# Nanobody substitutions against an XRE family transcriptional regulator

The target was an XRE family transcriptional regulator from Bacteroidaceae: MIHIGQLIESELHRQERSVSWFAQKLCCERTNVYSIFKRKSIDTALLIRICQILHYDFFAVYSLKLEIKDQVATNPVQ

The starting nanobody, numbered sequentially like the target, was: DVQLQASGGGSVQAGGSLRLSCVASQNVDSFPVMGWYRQVPGSQRERVALINTVGTDYAGSVEGRFTISRDNAKNSIYLQMNNLKPEDSAVYYCRAHRMESYWGQGTQVTVSS

Predicted structure:
Amino acid sequence: MIHIGQLIESELHRQERSVSWFAQKLCCERTNVYSIFKRKSIDTALLIRICQILHYDFFAVYSLKLEIKDQVATNPVQ
Amino acid sequence: DVQLQASGGGSVQAGGSLRLSCVASQNVDSFPVMGWYRQVPGSQRERVALINTVGTDYAGSVEGRFTISRDNAKNSIYLQMNNLKPEDSAVYYCRAHRMESYWGQGTQVTVSS
């Protein structure tokens, strides 16, 4: 199962951004950010905002897991 | 531009092991997802394993036998393939995905009984 909160926390660390900075960008408290890191699911509206703040496409993790064999198995262009 | 180079393929008898490597021209952590795929002639390319910054995912047919891993210092991902079977014979491709997908050139794995 994808743990979205851990993915977000990992990317925040990779970008060397603080929890305080992230809370400010999300317009929420630091405790809300720590709560986000513990979640295995979040609503898509929040995830879109997080993707925009961090310039990182977290949706790709889901998209590639959902790929149908036909979409992967055929090279689409000559 | 992103370039991927896969290596480590070869011929091995059933029950053997191989380790595939994929070297990226950019930091591998910058890709939300990377993975290994395989294809036999005349068949669809299939997903083998995926990796992101916190976890991995495997096709059922390889779970418990294959391990995907990442080394950020070497800009690489790996596929450790143990207890190989003839049905694992294929060309193996690495993939890195950000806005679009980038593919390696493939490396042939041949497992004989």

Structures and binding changes alike came from a prediction model's assessment of each variant's interface, not from measurement.

## Step 1: P32Q and V54Y

Together, P32Q and V54Y reduced predicted binding. In the parent, CDR1's P32 rested against target Y56 and D57, and CDR2's V54 against target Q6 and L7. Both replacements were larger, but the variant could not be placed reliably, and the cause stayed unclear.

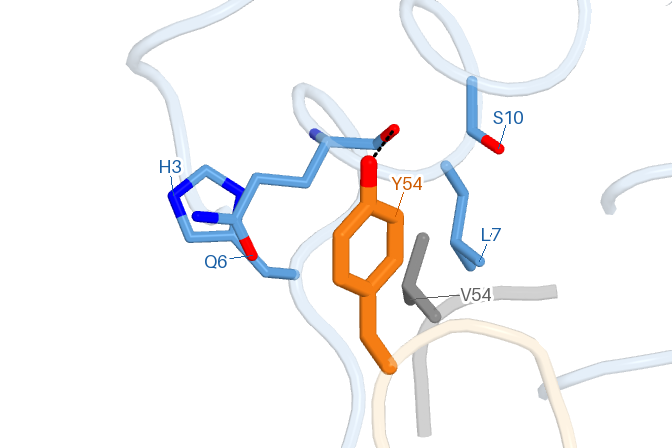
V54Y near target H3, Q6, L7 and S10, with the old side chain gray, the new orange and the target blue. Only one of the repeated predictions is pictured each time, with dashes for its possible hydrogen bonds; some don't hold up in repeat predictions, and the text doesn't count them.

## Step 2: P32S and N52T

With P32S and N52T, predicted binding was essentially unchanged. S32 formed hydrogen bonds with target Y56 and D57, while T52 in CDR2 kept asparagine's packing against target L7 and V61. Contacts with target V72 and L64 were lost elsewhere, perhaps offsetting the gains. The parent stayed.

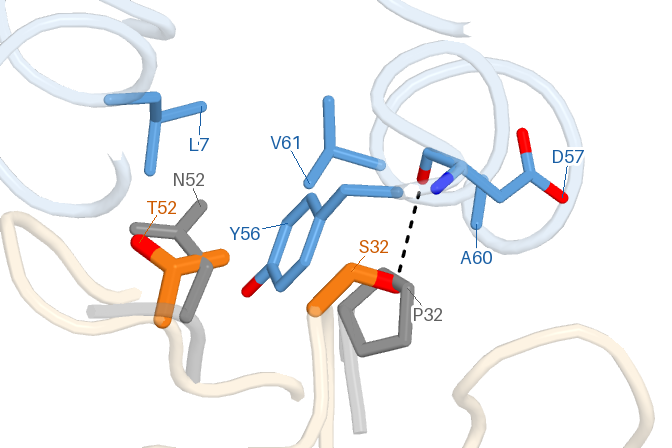
P32S and N52T with target L7, Y56, D57, A60 and V61.

## Step 3: S30Y and P32K

The predicted effect of S30Y with P32K was negative. CDR1's S30 had only grazed target R14 and Y56. Two bulkier side chains may have crowded this patch, but no reliable pose emerged to show it, and the pair was dropped.

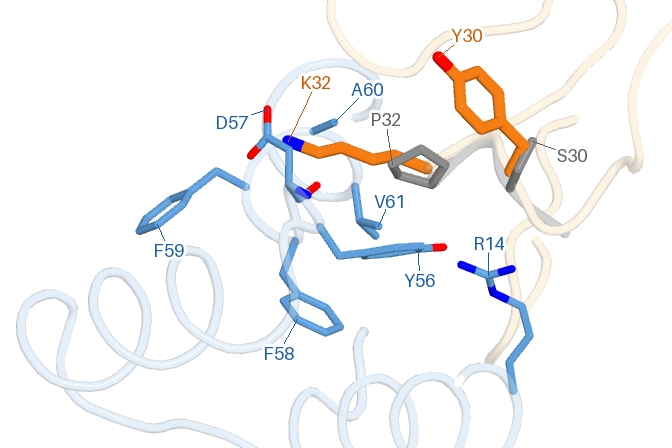
S30Y and P32K laid onto the parent's pose, with target R14, Y56, D57, F58, A60 and V61.

## Step 4: P32F

P32F alone was predicted to weaken binding. The model again found no convincing arrangement. An aromatic ring was plausibly too large for proline's place beside target Y56 and D57.

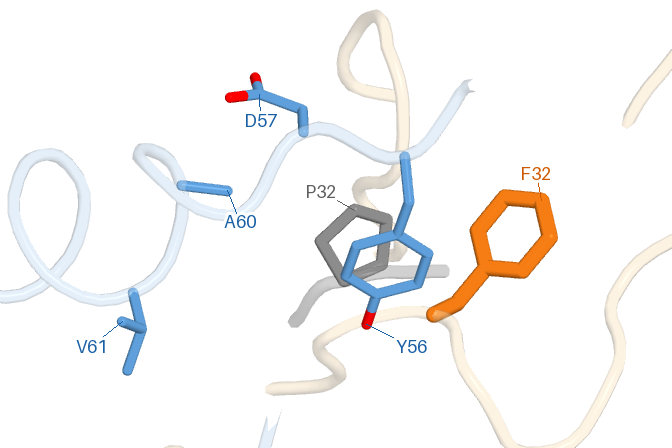
P32F near target Y56, D57, A60 and V61.

## Step 5: P32V

P32V improved predicted binding and became the parent. Valine kept the packing on target Y56 and D57, reached target A60, and hydrogen-bonded to Y56 through its backbone, as did binder F31. CDR3's H97 gained a hydrogen bond to target D57, though binder T53 lost one to target S10. Valine may have suited the site by staying compact while supplying the backbone NH that proline lacks.

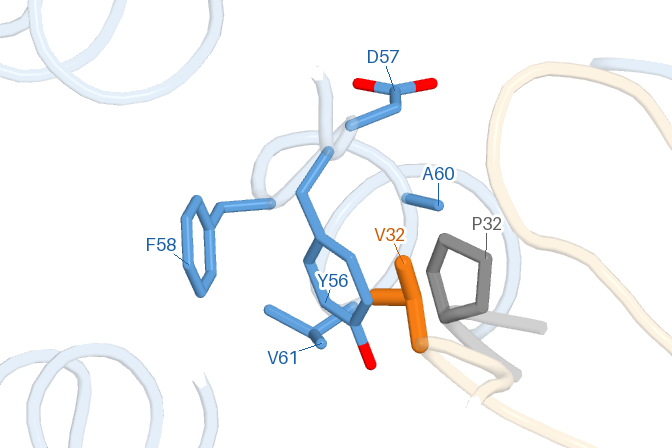
P32V with target Y56, D57, F58, A60 and V61.

## Step 6: V32L

The V32L variant was expected to be a weaker binder. Leucine reached target F58 and V61 but left target D57, and binder F31 lost its backbone hydrogen bond to target Y56. The longer side chain may have unsettled the loop, so valine stayed.

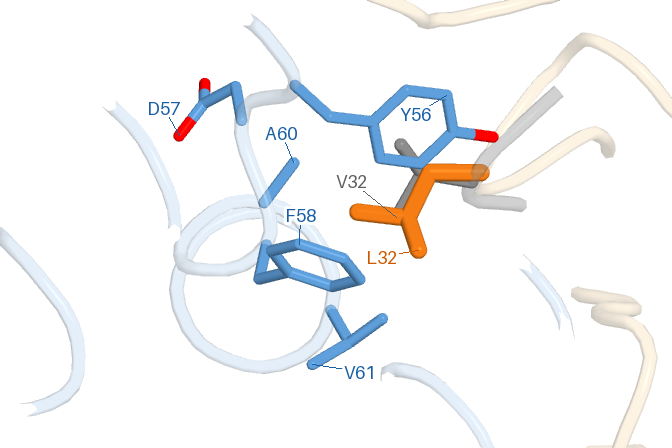
V32L with target Y56, D57, F58, A60 and V61.

## Step 7: L50Y

L50Y, in CDR2, was predicted to strengthen binding and was carried forward. Leucine had touched target M1, L64 and K65, whereas tyrosine, in a shifted pose, lay against L64 alone. Binder H97 gained packing on target D57, but both CDR1 backbone bonds to target Y56 disappeared. An aromatic face can cover a leucine well, although these contacts did not clearly explain the gain.

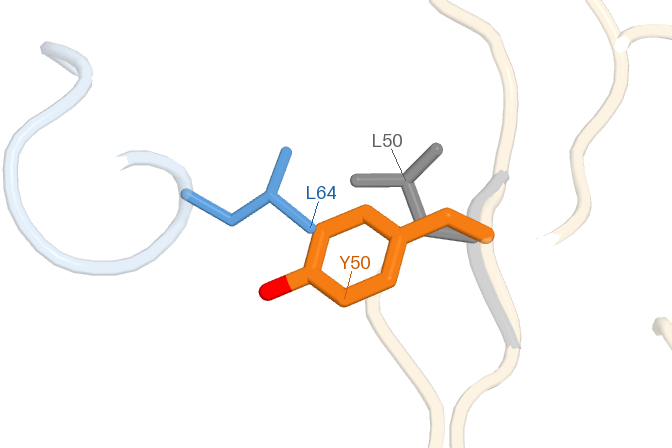
L50Y beside target L64, with the old binder laid onto the new pose.

## Step 8: Y50I

Predicted binding fell with Y50I. Isoleucine still met target L64, and the binder moved so that its H97 touched target A60. Hydrophobic contact with L64 was apparently not enough to match tyrosine, which stayed.

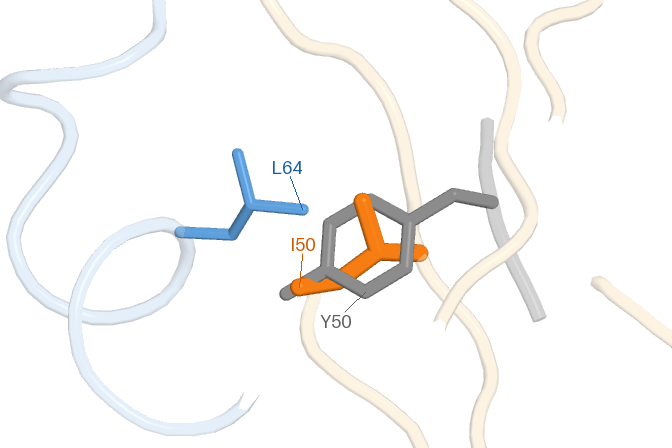
Y50I beside target L64.

## Step 9: V32P

Restoring proline with V32P had a strongly negative predicted effect. Both residues sat against target Y56 and D57, but the pose shifted: binder V33 gained target A60, and CDR3's R98 lost target Y56. The parent already lacked the backbone bond from position 32, so proline's constraint on loop shape was a likelier cause.

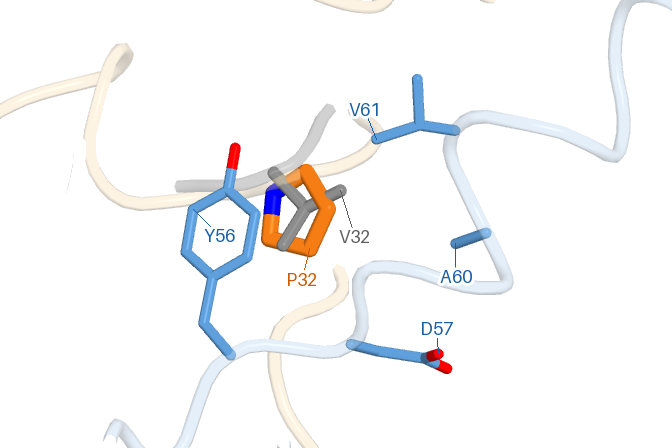
V32P with target Y56, D57, A60 and V61.

## Step 10: Y50R

Y50R was predicted to weaken binding. Arginine only brushed target L64, and as the binder repositioned, V33 lost that leucine too. CDR3's M99 traded target Y56 for C51. Despite other new contacts, a flexible, charged side chain seemed a poor partner for this hydrophobic spot.

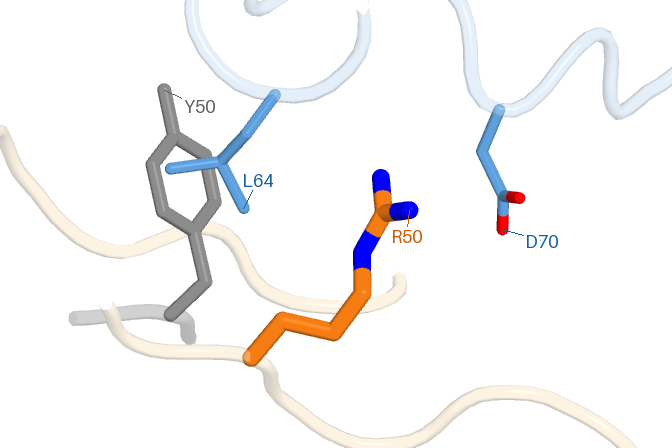
Y50R with target L64 and D70.

## Step 11: N52V and V54I

Combining N52V and V54I gave an expected stronger binder, which became the parent. The pose moved, but position 52 still only skimmed target L64, while I54 added faint contacts with target I2 and L7 to the one with V61. Greater hydrophobicity may have suited these nonpolar neighbours, though such light contacts explained little and neither substitution could be credited alone.

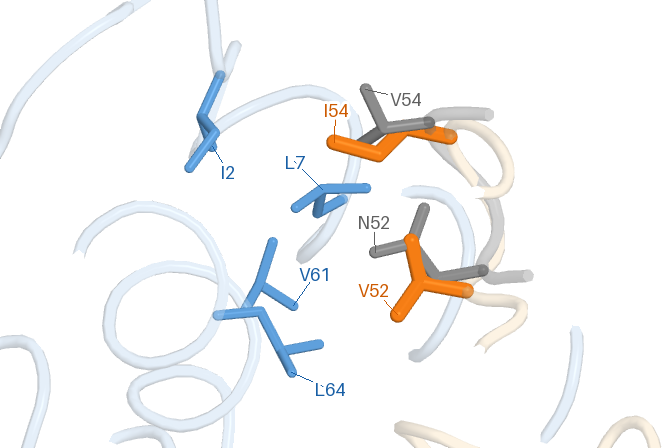
N52V and V54I with target I2, L7, V61 and L64.

## Step 12: Y58M

Y58M, in CDR2, left predicted binding about the same. Tyrosine had grazed target K69, whereas methionine lay against target K65 in an altered pose. Binder F31 and I54 also gained contacts with target Y56, but with no net benefit the substitution was not kept.

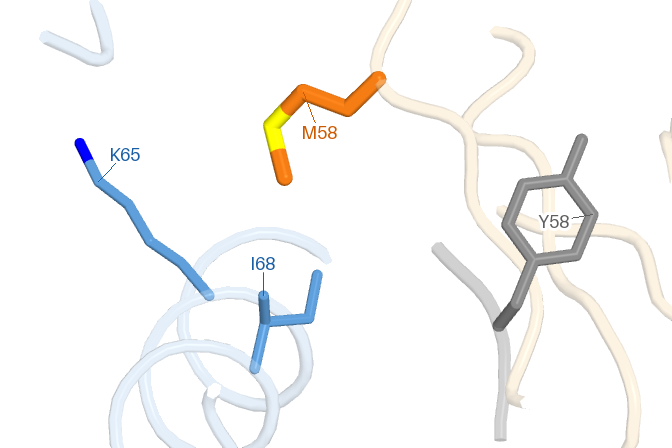
Y58M with target K65 and I68, the old binder laid onto the new pose.

## Step 13: S30G and Y50F

Predicted binding dropped sharply with S30G and Y50F. Although the pose shifted, G30 remained at the fringe of target R14 and Y56, and F50 still covered target L64. Either a more flexible CDR1 or the missing tyrosine hydroxyl could have mattered, and the contacts did not distinguish them.

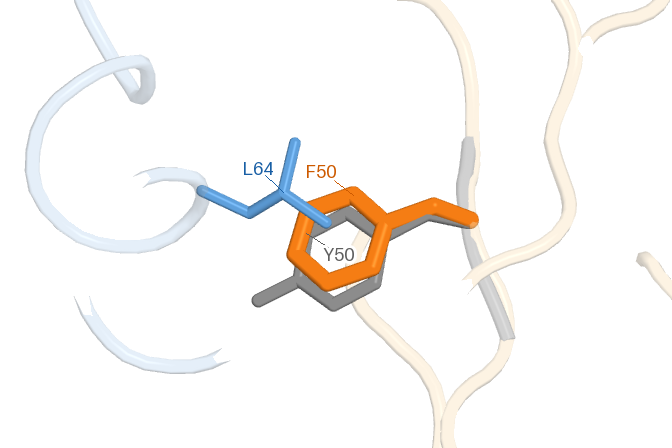
Y50F beside target L64, with the old binder laid onto the new pose.

## Step 14: T53M

The predicted effect of T53M was neutral. CDR2's threonine had scarcely reached target Y56, while the longer methionine settled against target L7 and S10. The extra packing brought no evident advantage, and the parent stayed.

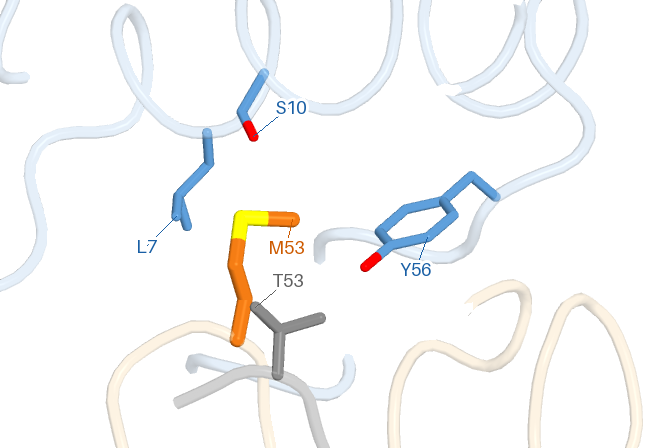
T53M with target L7, S10 and Y56.

## Step 15: Y50L

Reverting to leucine with Y50L greatly reduced predicted binding. Leucine touched target L64 and K65, and the pose shifted, restoring the backbone bonds from binder F31 and V32 to target Y56. This mirrored step 7, suggesting that tyrosine and its accompanying pose mattered more than those bonds.

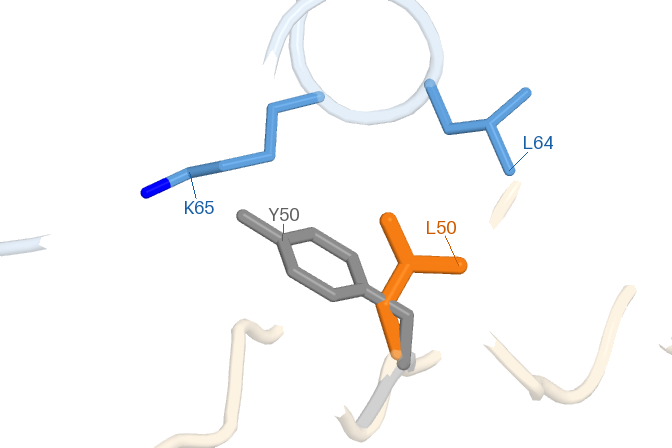
Y50L with target L64 and K65, the old binder laid onto the new pose.

## Step 16: Y50W

Y50W was expected to make a much weaker binder. Tryptophan kept the contact with target L64 and extended to target E67. The contacts did not account for the loss, but the larger ring system may have fitted poorly. Aromatic character alone did not suffice.

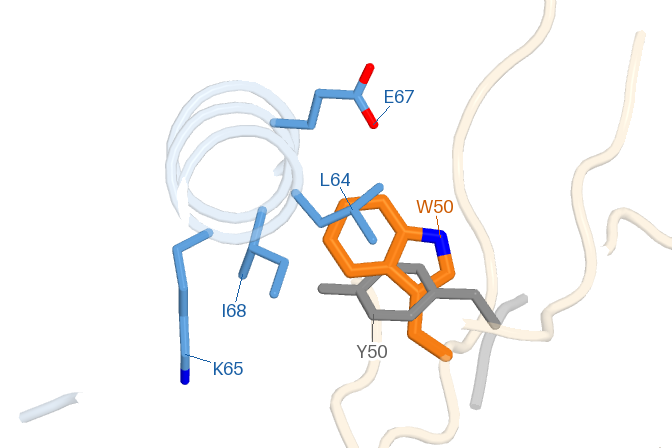
Y50W with target L64, K65, E67 and I68.

## Step 17: V33K

V33K, in CDR1, had a negative predicted effect. Valine had packed against target L64, whereas lysine formed a salt bridge with target D70. The binder repositioned, and its Y50 lost L64 as I54 picked it up. The new charge pair apparently could not make up for the disrupted hydrophobic packing.

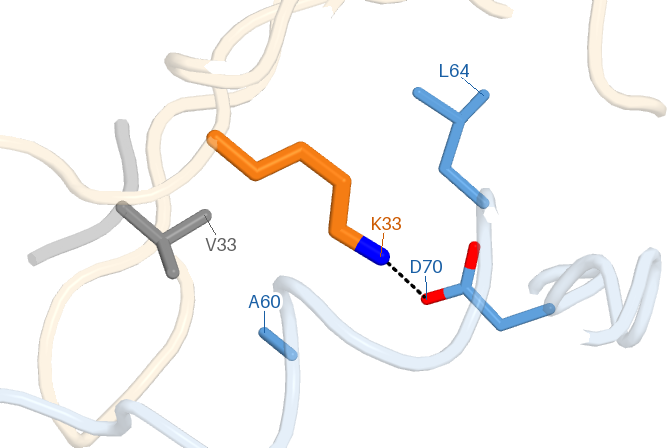
V33K with target A60, L64 and D70.

## Step 18: D57P

The binder's D57P substitution, in CDR2, improved predicted binding and was kept. It gave up a salt bridge with target K69 for proline packing on target V77. In the new pose, binder I54 met target Y56, and binder A59 formed a backbone-to-backbone hydrogen bond with target N75. Proline may have stiffened this segment in a shape suited to the target's C-terminal stretch.

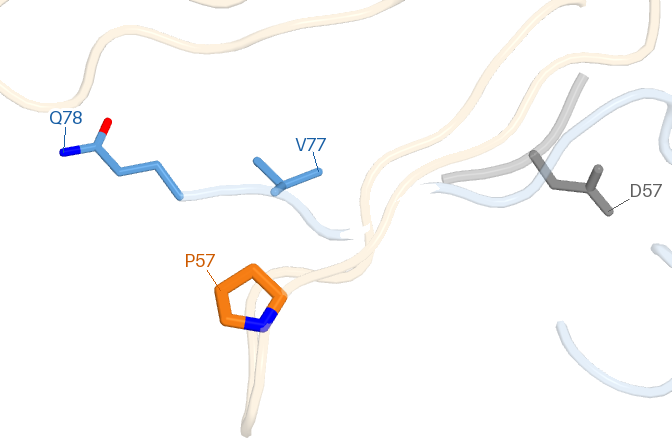
Binder D57P with target V77 and Q78, the old binder laid onto the new pose.

## Step 19: V32P

On this parent, V32P was again predicted to weaken binding. Proline held target Y56 but lost target D57, while binder V33 gained target A60. As in step 9, the constrained backbone may have suited CDR1 less well, and valine was retained.

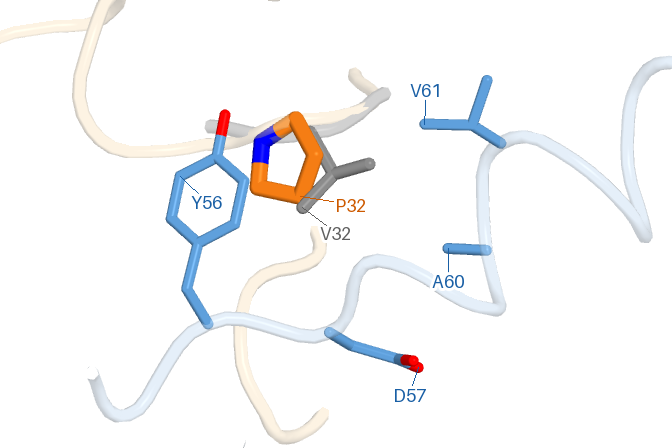
V32P with target Y56, D57, A60 and V61.

## What this target wants from a binder

The best design came from step 18 and carried P32V, L50Y, N52V, V54I and D57P. It had a confidently modelled interface and was predicted to bind far better than the starting nanobody.

Its sequence was: DVQLQASGGGSVQAGGSLRLSCVASQNVDSFVVMGWYRQVPGSQRERVAYIVTIGTPYAGSVEGRFTISRDNAKNSIYLQMNNLKPEDSAVYYCRAHRMESYWGQGTQVTVSS

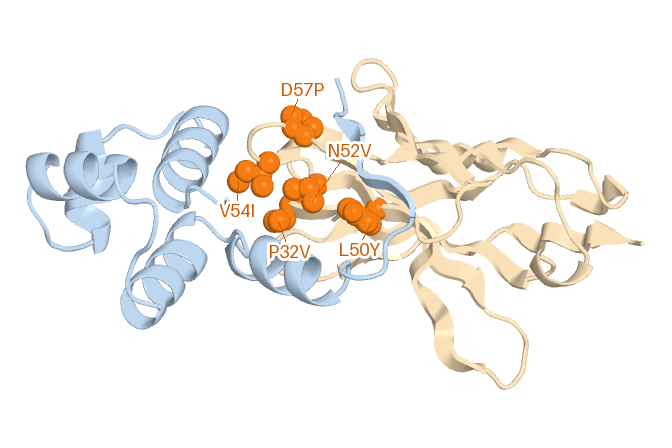
The whole final complex, with the target pale blue, the binder pale orange and the changed side chains as orange spheres.

The predictions favored engaging three parts of the target. Around target Y56 and D57, the preference at binder position 32 was compact valine, accompanied by CDR3's H97, R98 and M99, which supplied packing and hydrogen bonds. Binder I54 packed against target L7, Y56 and F58, though its benefit was seen only together with V52.

Target L64 was best served by nonpolar contact from binder V33 and tyrosine at position 50, which in the final model also reached target I68 and Q71. Framework R47 joined them, packing on L64 and forming a salt bridge with target E67.

Along the target's C-terminal stretch, the predictions favored proline at binder position 57 against target V77. Binder A59 and S61 made backbone hydrogen bonds with target N75, V72 and A73, and framework R70 contacted target V77 and Q78.

The predictions argued against proline, leucine or phenylalanine at position 32, lysine at 33, and leucine, isoleucine, arginine or tryptophan in place of Y50. Methionine at 53 or 58 added packing without a predicted gain, so extra contacts alone were a poor guide to a better design.